A tryptophan on one of its helices is the most distinctive residue of the binding site on this target, the Peptidase M15A C-terminal domain-containing protein. Nearby are hydrophobic strand residues and a stretch of polar, charged loops. A script made substitutions in a 63-residue minibinder against this site, always building on the current lead. Every structure and binding outcome here came from computation, not experiment.

The target sequence: MKKYKNFKSSEFDSPDLPGSGENMKDEFMELLQEARNIAGVPFRITSGFRTQAYHDDLSRRGYKTSKSRSAHQDGYAADIHCSDTKTRWIMINAFLLAGFNRIGIGTNFIHIDNAPNKTENRIWTY

The starting binder: MSALERVRIMLENFLQGKIDEEDIEDASASNIKSIGDDSLDNSSLRKLLIVPLKDRIKELEEQ

Computed backbone of the complex, before any changes:
């Protein structure tokens, strides 16, 4: 992973593997940095890279996880903390303009990815 | 495809309710814990987004 102005790789670590945030793809991180420049607000990463073991453990604990390989497992995704309406619109606009084509919107977070092998041009709610 | 055209396609897909359950990424573990009294359901969150996203499409068409 390259160096980015507003992000350290450790913010993207899988909880079970310190240092694994270095596995984030620069194709993703470049879009995320552009979105950060557009948004002008801090991004708090609540989920970044996920090991297969951690993804499987989430399923075992009863969390809903994708049946196919998650974009988080390939370093193409992040979940950003977001719980207020004003910030949510600032972030959605920034993600769209930066070039993200997959955006999942929760009440307390926004998921973004640019995974190359997933359905393109999708916005959804959780 | 232009960036504007991509954004318009994304917003139109959202307004039409296009979603593929196989492509839905999992929620953050912390956010799943708050789904109870503190969370909006999917339908309510979607309703909050419809008008602002329609307005954004209109703005992009006027560029």
């Amino acid at each position: 992973m390259k160096k980015y102005k507003n992000f350290k790789s450790s913010e993207f670590d899988s909880p079970d593997l310190p240092g694994s945030g270095e596995n984030m793809k620069d194709e993703f991180m470049e879009l995320l940095q552009e979105a950060r420049n557009i948004a002008g607000v801090p991004f708090r990463i609540t989920s970044g890279f996920r090991t297969q073991a951690y993804h499987d453990d989430l399923s075992r604990r009863g969390y809903k996880t994708s049946k196919s390989r998650s974009a988080h497992q390939d370093g193409y995704a992040a979940d950003i903390h977001c719980s207020d309406t004003k910030t949510r619109w600032i972030m959605i606009n920034a993600f769209l303009l930066a070039g993200f084509n997959r955006i999942g919107i929760g009440t307390n977070f926004i998921h973004i990815d640019n995974a190359p092998n997933k359905t393109e041009n999708r916005i959804w709610t959780y | 495809m232009s960036a504007l055209e991509r954004v318009r396609i994304m917003l139109e897909n959202f307004l039409q309710g296009k979603i593929d359950e196989e492509d839905i990424e999992d929620a953050s573990a912390s956010n799943i814990k708050s789904i109870g009294d503190d969370s909006l359901d999917n339908s309510s969150l979607r309703k909050l987004l419809i008008v602002p996203l329609k307005d954004r499409i209109k703005e992009l068409e006027e560029q």

At the start, the binder's first helix lay against the target's L96, N121 and I123, its short second helix and the following loop faced the polar region, and its third helix ran past the target's T125, I105 and W89.

The first mutant, D26Y/N42F, was predicted to bind worse than the starting design. Binder D26 had formed a salt bridge with the target's R50, and N42 had hydrogen-bonded to the target's T125. Aromatic rings replaced both polar groups, and no reliable complex emerged.

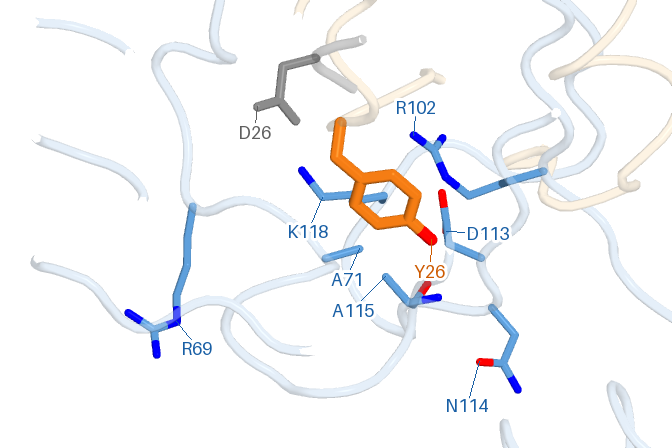
D26Y overlaid on the earlier pose near target R69, R102 and K118, with the old side chain gray, the new one orange and target residues blue. Dashes in these pictures mark polar contacts in a single prediction; the discussion ignores those that don't recur across predictions.

L11S/A29V/N42F weakened predicted binding. Binder L11 had no steady target contact, while A29 rested on the target's Y63. The binder's placement again became uncertain, casting suspicion on the shared N42F without isolating it.

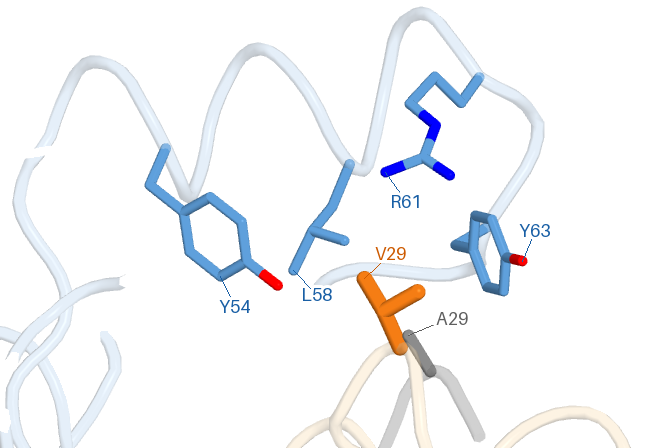
A29V beside target Y54, L58 and Y63.

The N13H/D23R/L49Y mutant was predicted to bind less strongly. Binder N13 and D23 had hydrogen-bonded to the target's N121 and T119, and L49 had sat against its W89 and I105. With no trustworthy pose, an arginine near the target's positive R102 and a bulky tyrosine at 49 were both plausible liabilities.

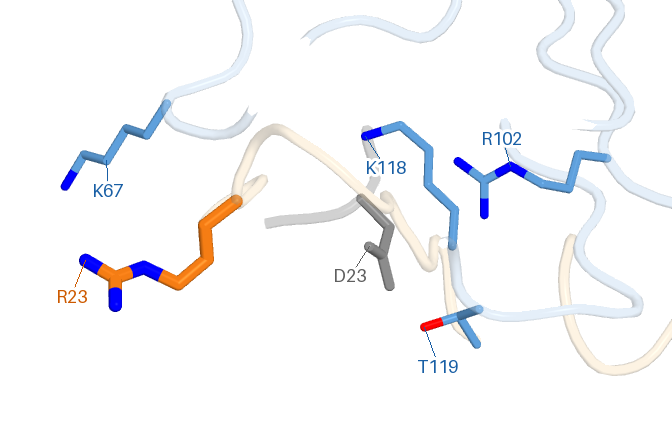
D23R overlaid on the earlier pose near target R102, K118 and T119.

When introduced into this binder, V7I/F14L/A29E impaired modelled binding. The original residues had made nonpolar contacts with the target's L96, I123 and Y63, respectively. The mutant had no dependable placement, perhaps because it lost an aromatic ring or put a charge against Y63.

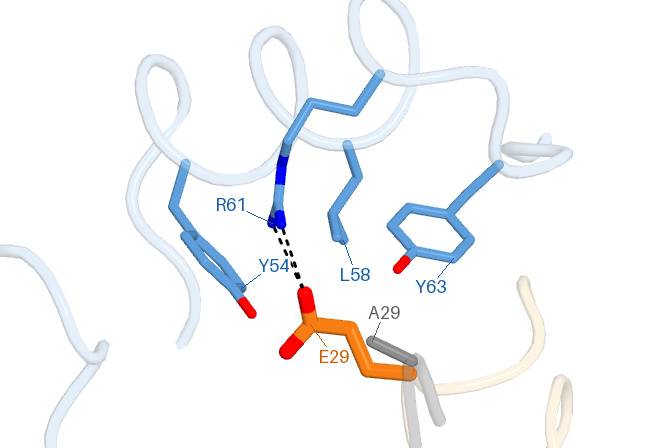
A29E beside target Y54, R61 and Y63.

Predicted affinity for E25F/N31V was compromised. Binder E25 had formed salt bridges with the target's R102 and K118 and hydrogen bonds with its S70 and A71, while N31 touched the target's F109. Phenylalanine could not reproduce those polar bonds, which may explain why the complex became uncertain.

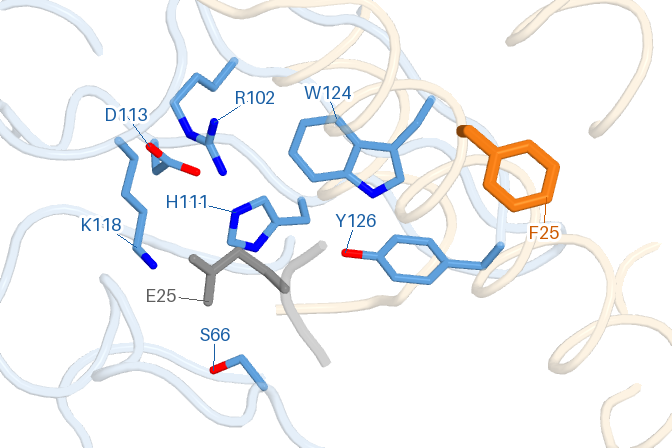
E25F overlaid on the earlier pose among target R102, K118 and W124.

Computed binding after V7I/F14I/L45F was worse than that of the current lead. Binder L45 had nestled against the target's I105, G106 and T125, where a ring might be too large. However, this poorly defined complex also shared V7I and the loss of F14 with an earlier mutant, leaving the cause open.

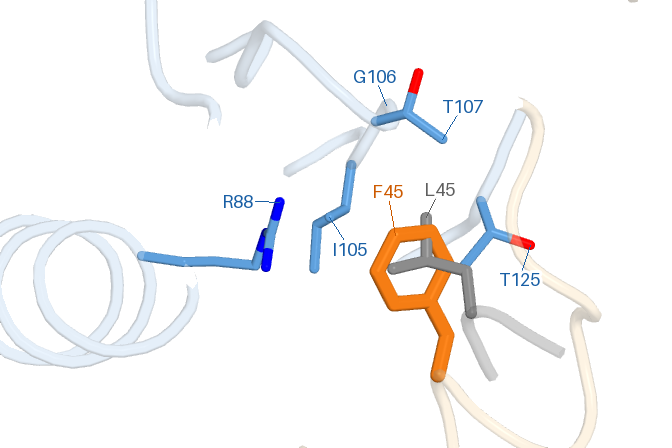
L45F near target I105, G106 and T125.

D26Y/N42A/R46N left predicted binding about where it was. Binder Y26 gave up the salt bridge to the target's R50 and leaned on its S66, while A42 and N46 made no steady contact. Elsewhere the binder gained packing on the target's W124, T85 and L96 but lost it on I105. Since D26Y and the loss of N42's hydrogen bonds were tolerated here, phenylalanine at 42 looked the likelier problem in the first mutant. The starting design remained the lead.

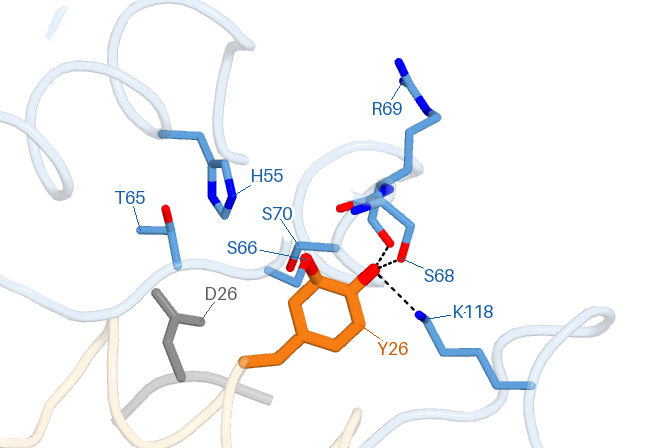
D26Y beside target T65, S66 and S70.

The I9Q/N31Y mutant was expected to bind less strongly. Binder I9 had rested on the target's N121, and N31 on its F109. One substitution added polarity and the other bulk, but no convincing pose was available to show which mattered.

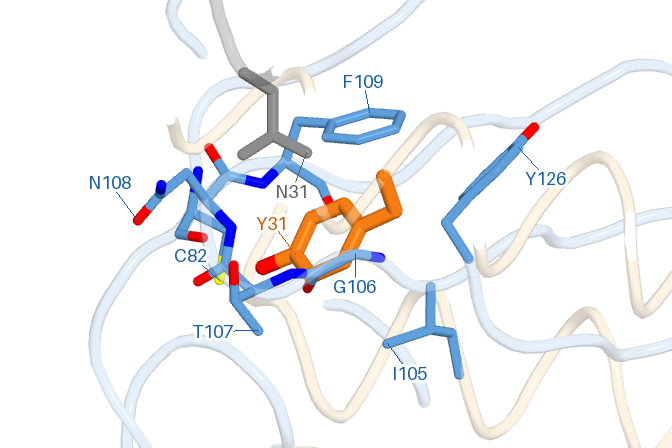
N31Y overlaid on the earlier pose near target N108, F109 and Y126.

Introducing K18N/E25V/N42E impaired predicted binding and left the complex unresolved. Binder K18 had only grazed the target's R122. The likelier costs were valine's inability to keep E25's polar bonds and the new negative charge near Y126, at the end of the target chain.

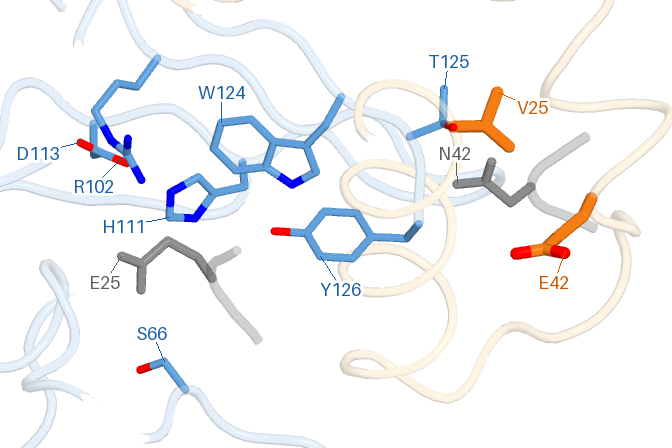
E25V and N42E overlaid on the earlier pose near target R102, T125 and Y126.

For D37E/L49V, predicted affinity was greatly improved. Binder residue 37 had no steady target contact before or after. At 49, leucine had touched the target's W89 and I105, whereas valine touched I105 and I123. Binder R6 also gained a hydrogen bond to the backbone of the target's F100, and F14 reached its W124, although L53 lost W89. The shorter side chain may have let the helices settle better, but the substitutions were not tested separately. Both were carried forward in the new lead.

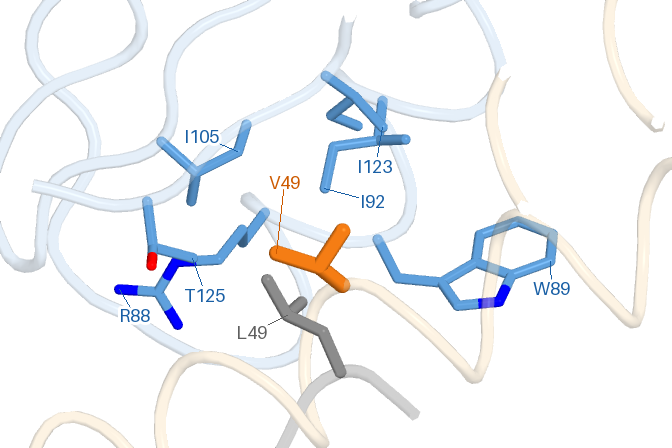
L49V among target W89, I105 and I123.

Modelled binding after V7I/F14M/R46A was far worse than that of the current lead, with no credible pose. Binder F14 had by now spread across the target's I123, W124 and T125, while R46 only brushed T125. Leucine, isoleucine and methionine at 14 had all appeared in mutants predicted to be weaker, suggesting that the flat ring mattered, but V7I accompanied every one.

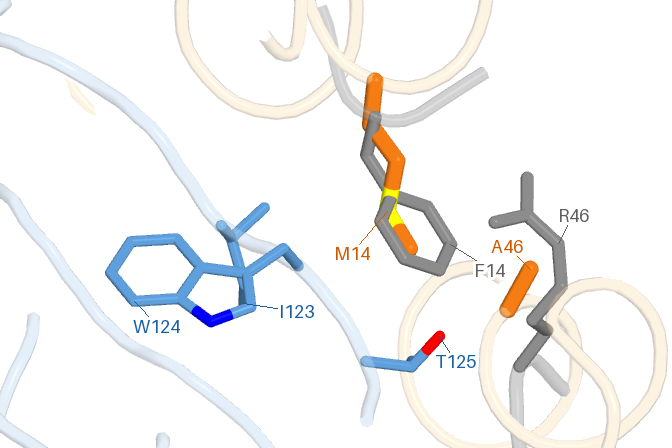
F14M and R46A beside target I123, W124 and T125.

A27H/R56K sharply weakened predicted binding. In the current lead, binder A27 sat against the target's Y126, and R56 hydrogen-bonded to its N93 while lying along L96 and L97. The mutant could not be placed reliably. Histidine may have crowded a spot suited to alanine, or lysine may have been a poor stand-in for arginine.

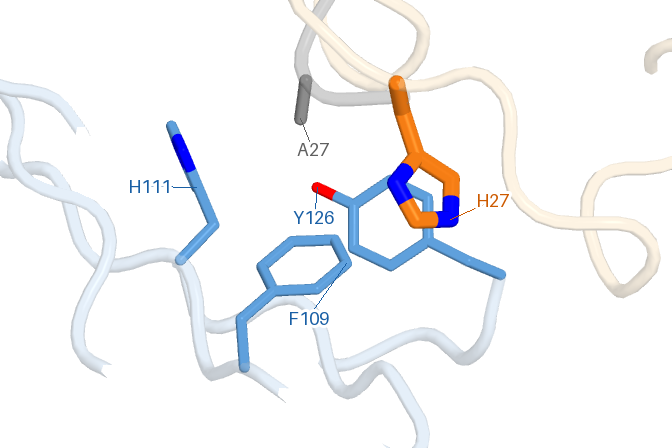
A27H overlaid on the earlier pose near target F109, H111 and Y126.

The E25K/L48F/P52V mutant was predicted to bind much more strongly. Binder E25 had already left its original salt bridges in the current lead and merely touched the target's K64, so the charge reversal had little to break. K25 made a backbone-to-backbone hydrogen bond with the target's T65. Binder F48 kept leucine's contacts with the target's T85 and R88 and extended to W89 and I92, a surface well suited to an aromatic ring. V52 touched W89 and I92 as proline had, but restored a backbone amide that could steady the helix. No substitution could be credited alone, and all three entered the new lead.

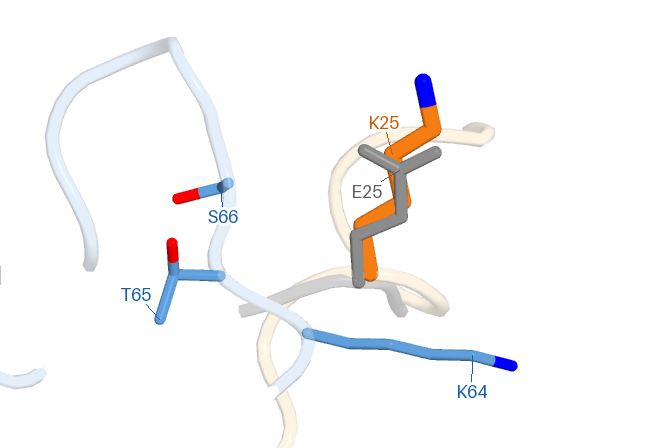
E25K beside target K64, T65 and S66.

Adding A3K/I35Y had essentially no effect on predicted binding. Neither binder position had held a steady contact. K3 now hydrogen-bonded to the backbone of the target's L97, and Y35 skimmed its T107 and N108. Binder R6 lost its bond to the target's F100, possibly offsetting the gain, and the lead stayed unchanged.

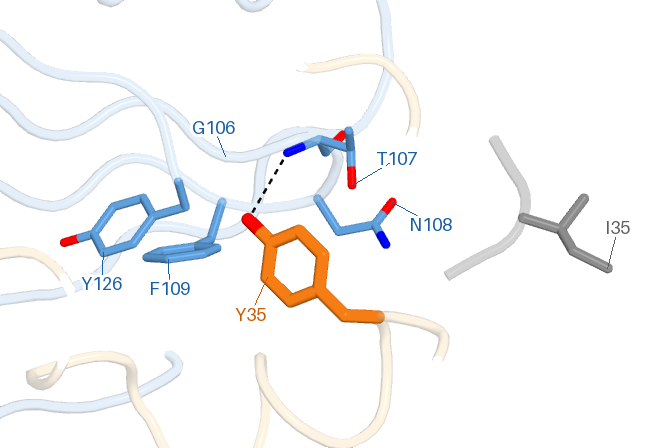
I35Y near target T107, N108 and F109, with the old binder overlaid on the new pose.

Predicted affinity for K18N/I35Y was likewise unaltered. Binder N18 turned a glancing contact with the target's R122 into a backbone hydrogen bond, while D20 lost its bond to the target's T119. Y35 lay against the target's K64 this time, suggesting that this binder loop had no fixed seat. Neither substitution was kept.

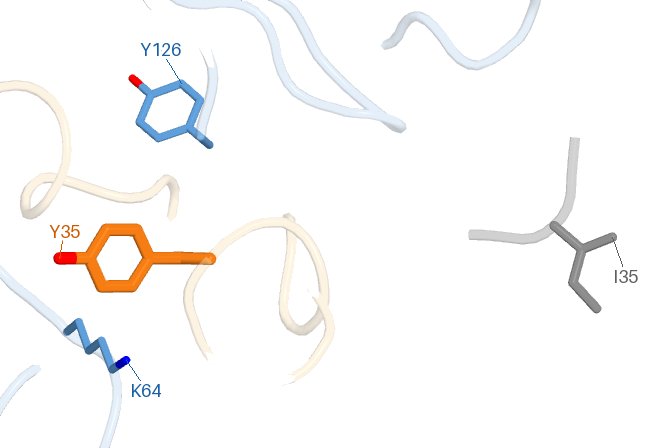
I35Y near target K64 and Y126, with the old binder overlaid on the new pose.

Computed binding after N31S/I32L was on par with that of the current lead. Binder S31 traded a backbone hydrogen bond with the target's N108 for bonds to its T46 and D79, staying against F109, and L32 picked up the target's Y63. A small polar residue seemed to fit at 31, but the new contacts did not earn a change of lead.

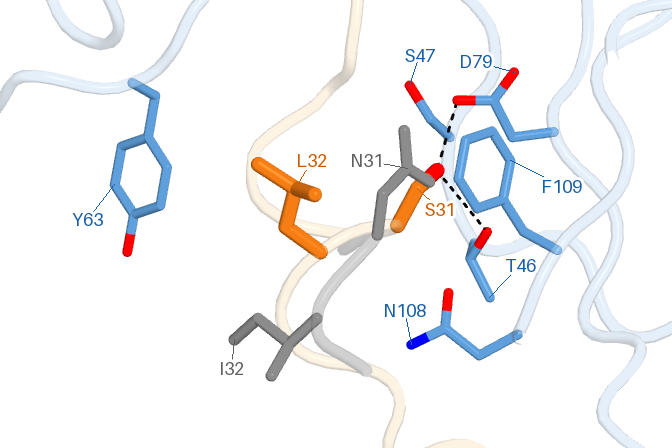
N31S and I32L among target T46, Y63, D79 and F109.

D55N/R56K left predicted binding much as it was and was not adopted. Binder N55 touched the target's W89 just as aspartate had. K56 kept the hydrogen bond to the target's N93 and the contact with L96, losing L97. Lysine's adequacy here pointed toward A27H as the trouble in A27H/R56K, although the lead had changed in between.

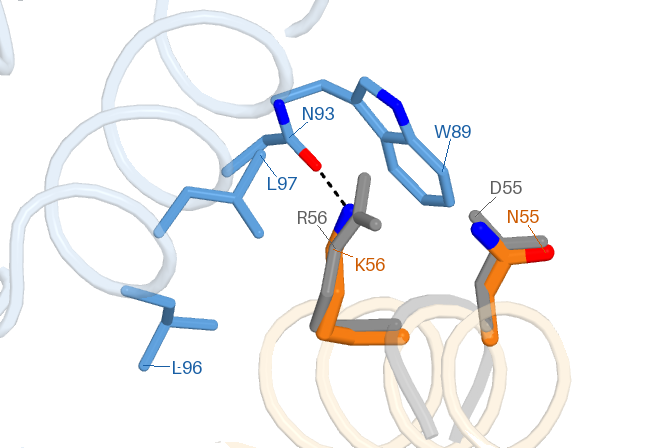
D55N and R56K beside target W89, N93 and L96.

The D23F/S30Y mutant was expected to bind far less strongly. Binder D23 had formed a salt bridge with the target's R102 and touched its W124, while S30 lay at the edge of the target's T46 and N108. Losing the charge pair or forcing in large rings could explain why no reliable pose remained.

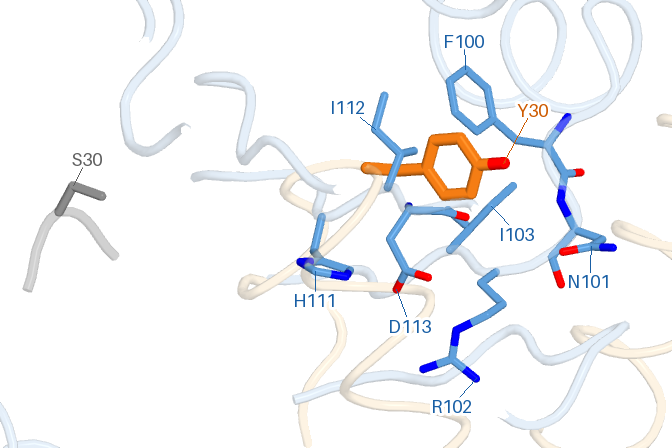
S30Y overlaid on the earlier pose near target R102, I103 and H111.

The best design overall therefore carried E25K/D37E/L48F/L49V/P52V. It had a confidently modelled interface and was predicted to bind far better than the start.

Its sequence: MSALERVRIMLENFLQGKIDEEDIKDASASNIKSIGEDSLDNSSLRKFVIVVLKDRIKELEEQ

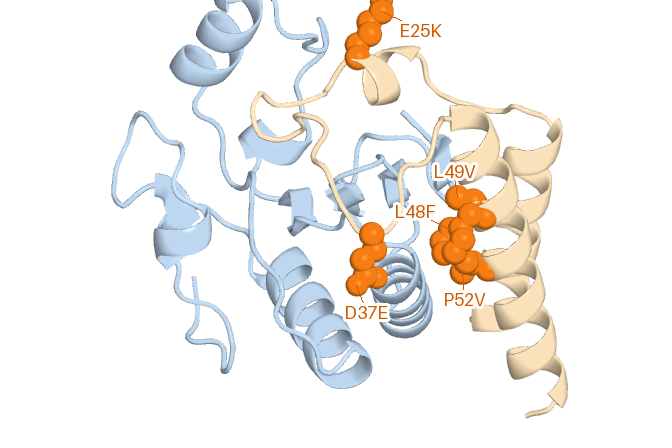
The final complex, with the target pale blue, the binder pale orange and the side chains that differ from the start as orange spheres.

The predictions favor a binder that covers the target's hydrophobic surface with carefully sized side chains. On the third helix, that meant an aromatic at 48 and valine at 52 against the target's W89 and I92, valine at 49 against its I105 and I123, and leucine at 45. On the first helix, M10 and F14 covered the target's I123 and its neighbors. Around this core, the favored design used R6 to bond to the target's backbone, acids at 23 and 26 to pair with its R102 and R50, and a long basic residue at 56 to reach its N93. The acid at 26 was replaceable in one mutant, and added contacts from binder positions 3, 18, 32 and 35 brought no clear predicted gain.

The predictions argue against bulky rings at binder positions 27, 30, 31, 42, 45 and 49, against replacing D23 or F14, and against hydrophobic residues at 25. Because every substitution came with others, these are cautions drawn from combinations. What this target appears to want is a snug nonpolar fit from W89 across to I123, bordered by small or polar side chains along its loops.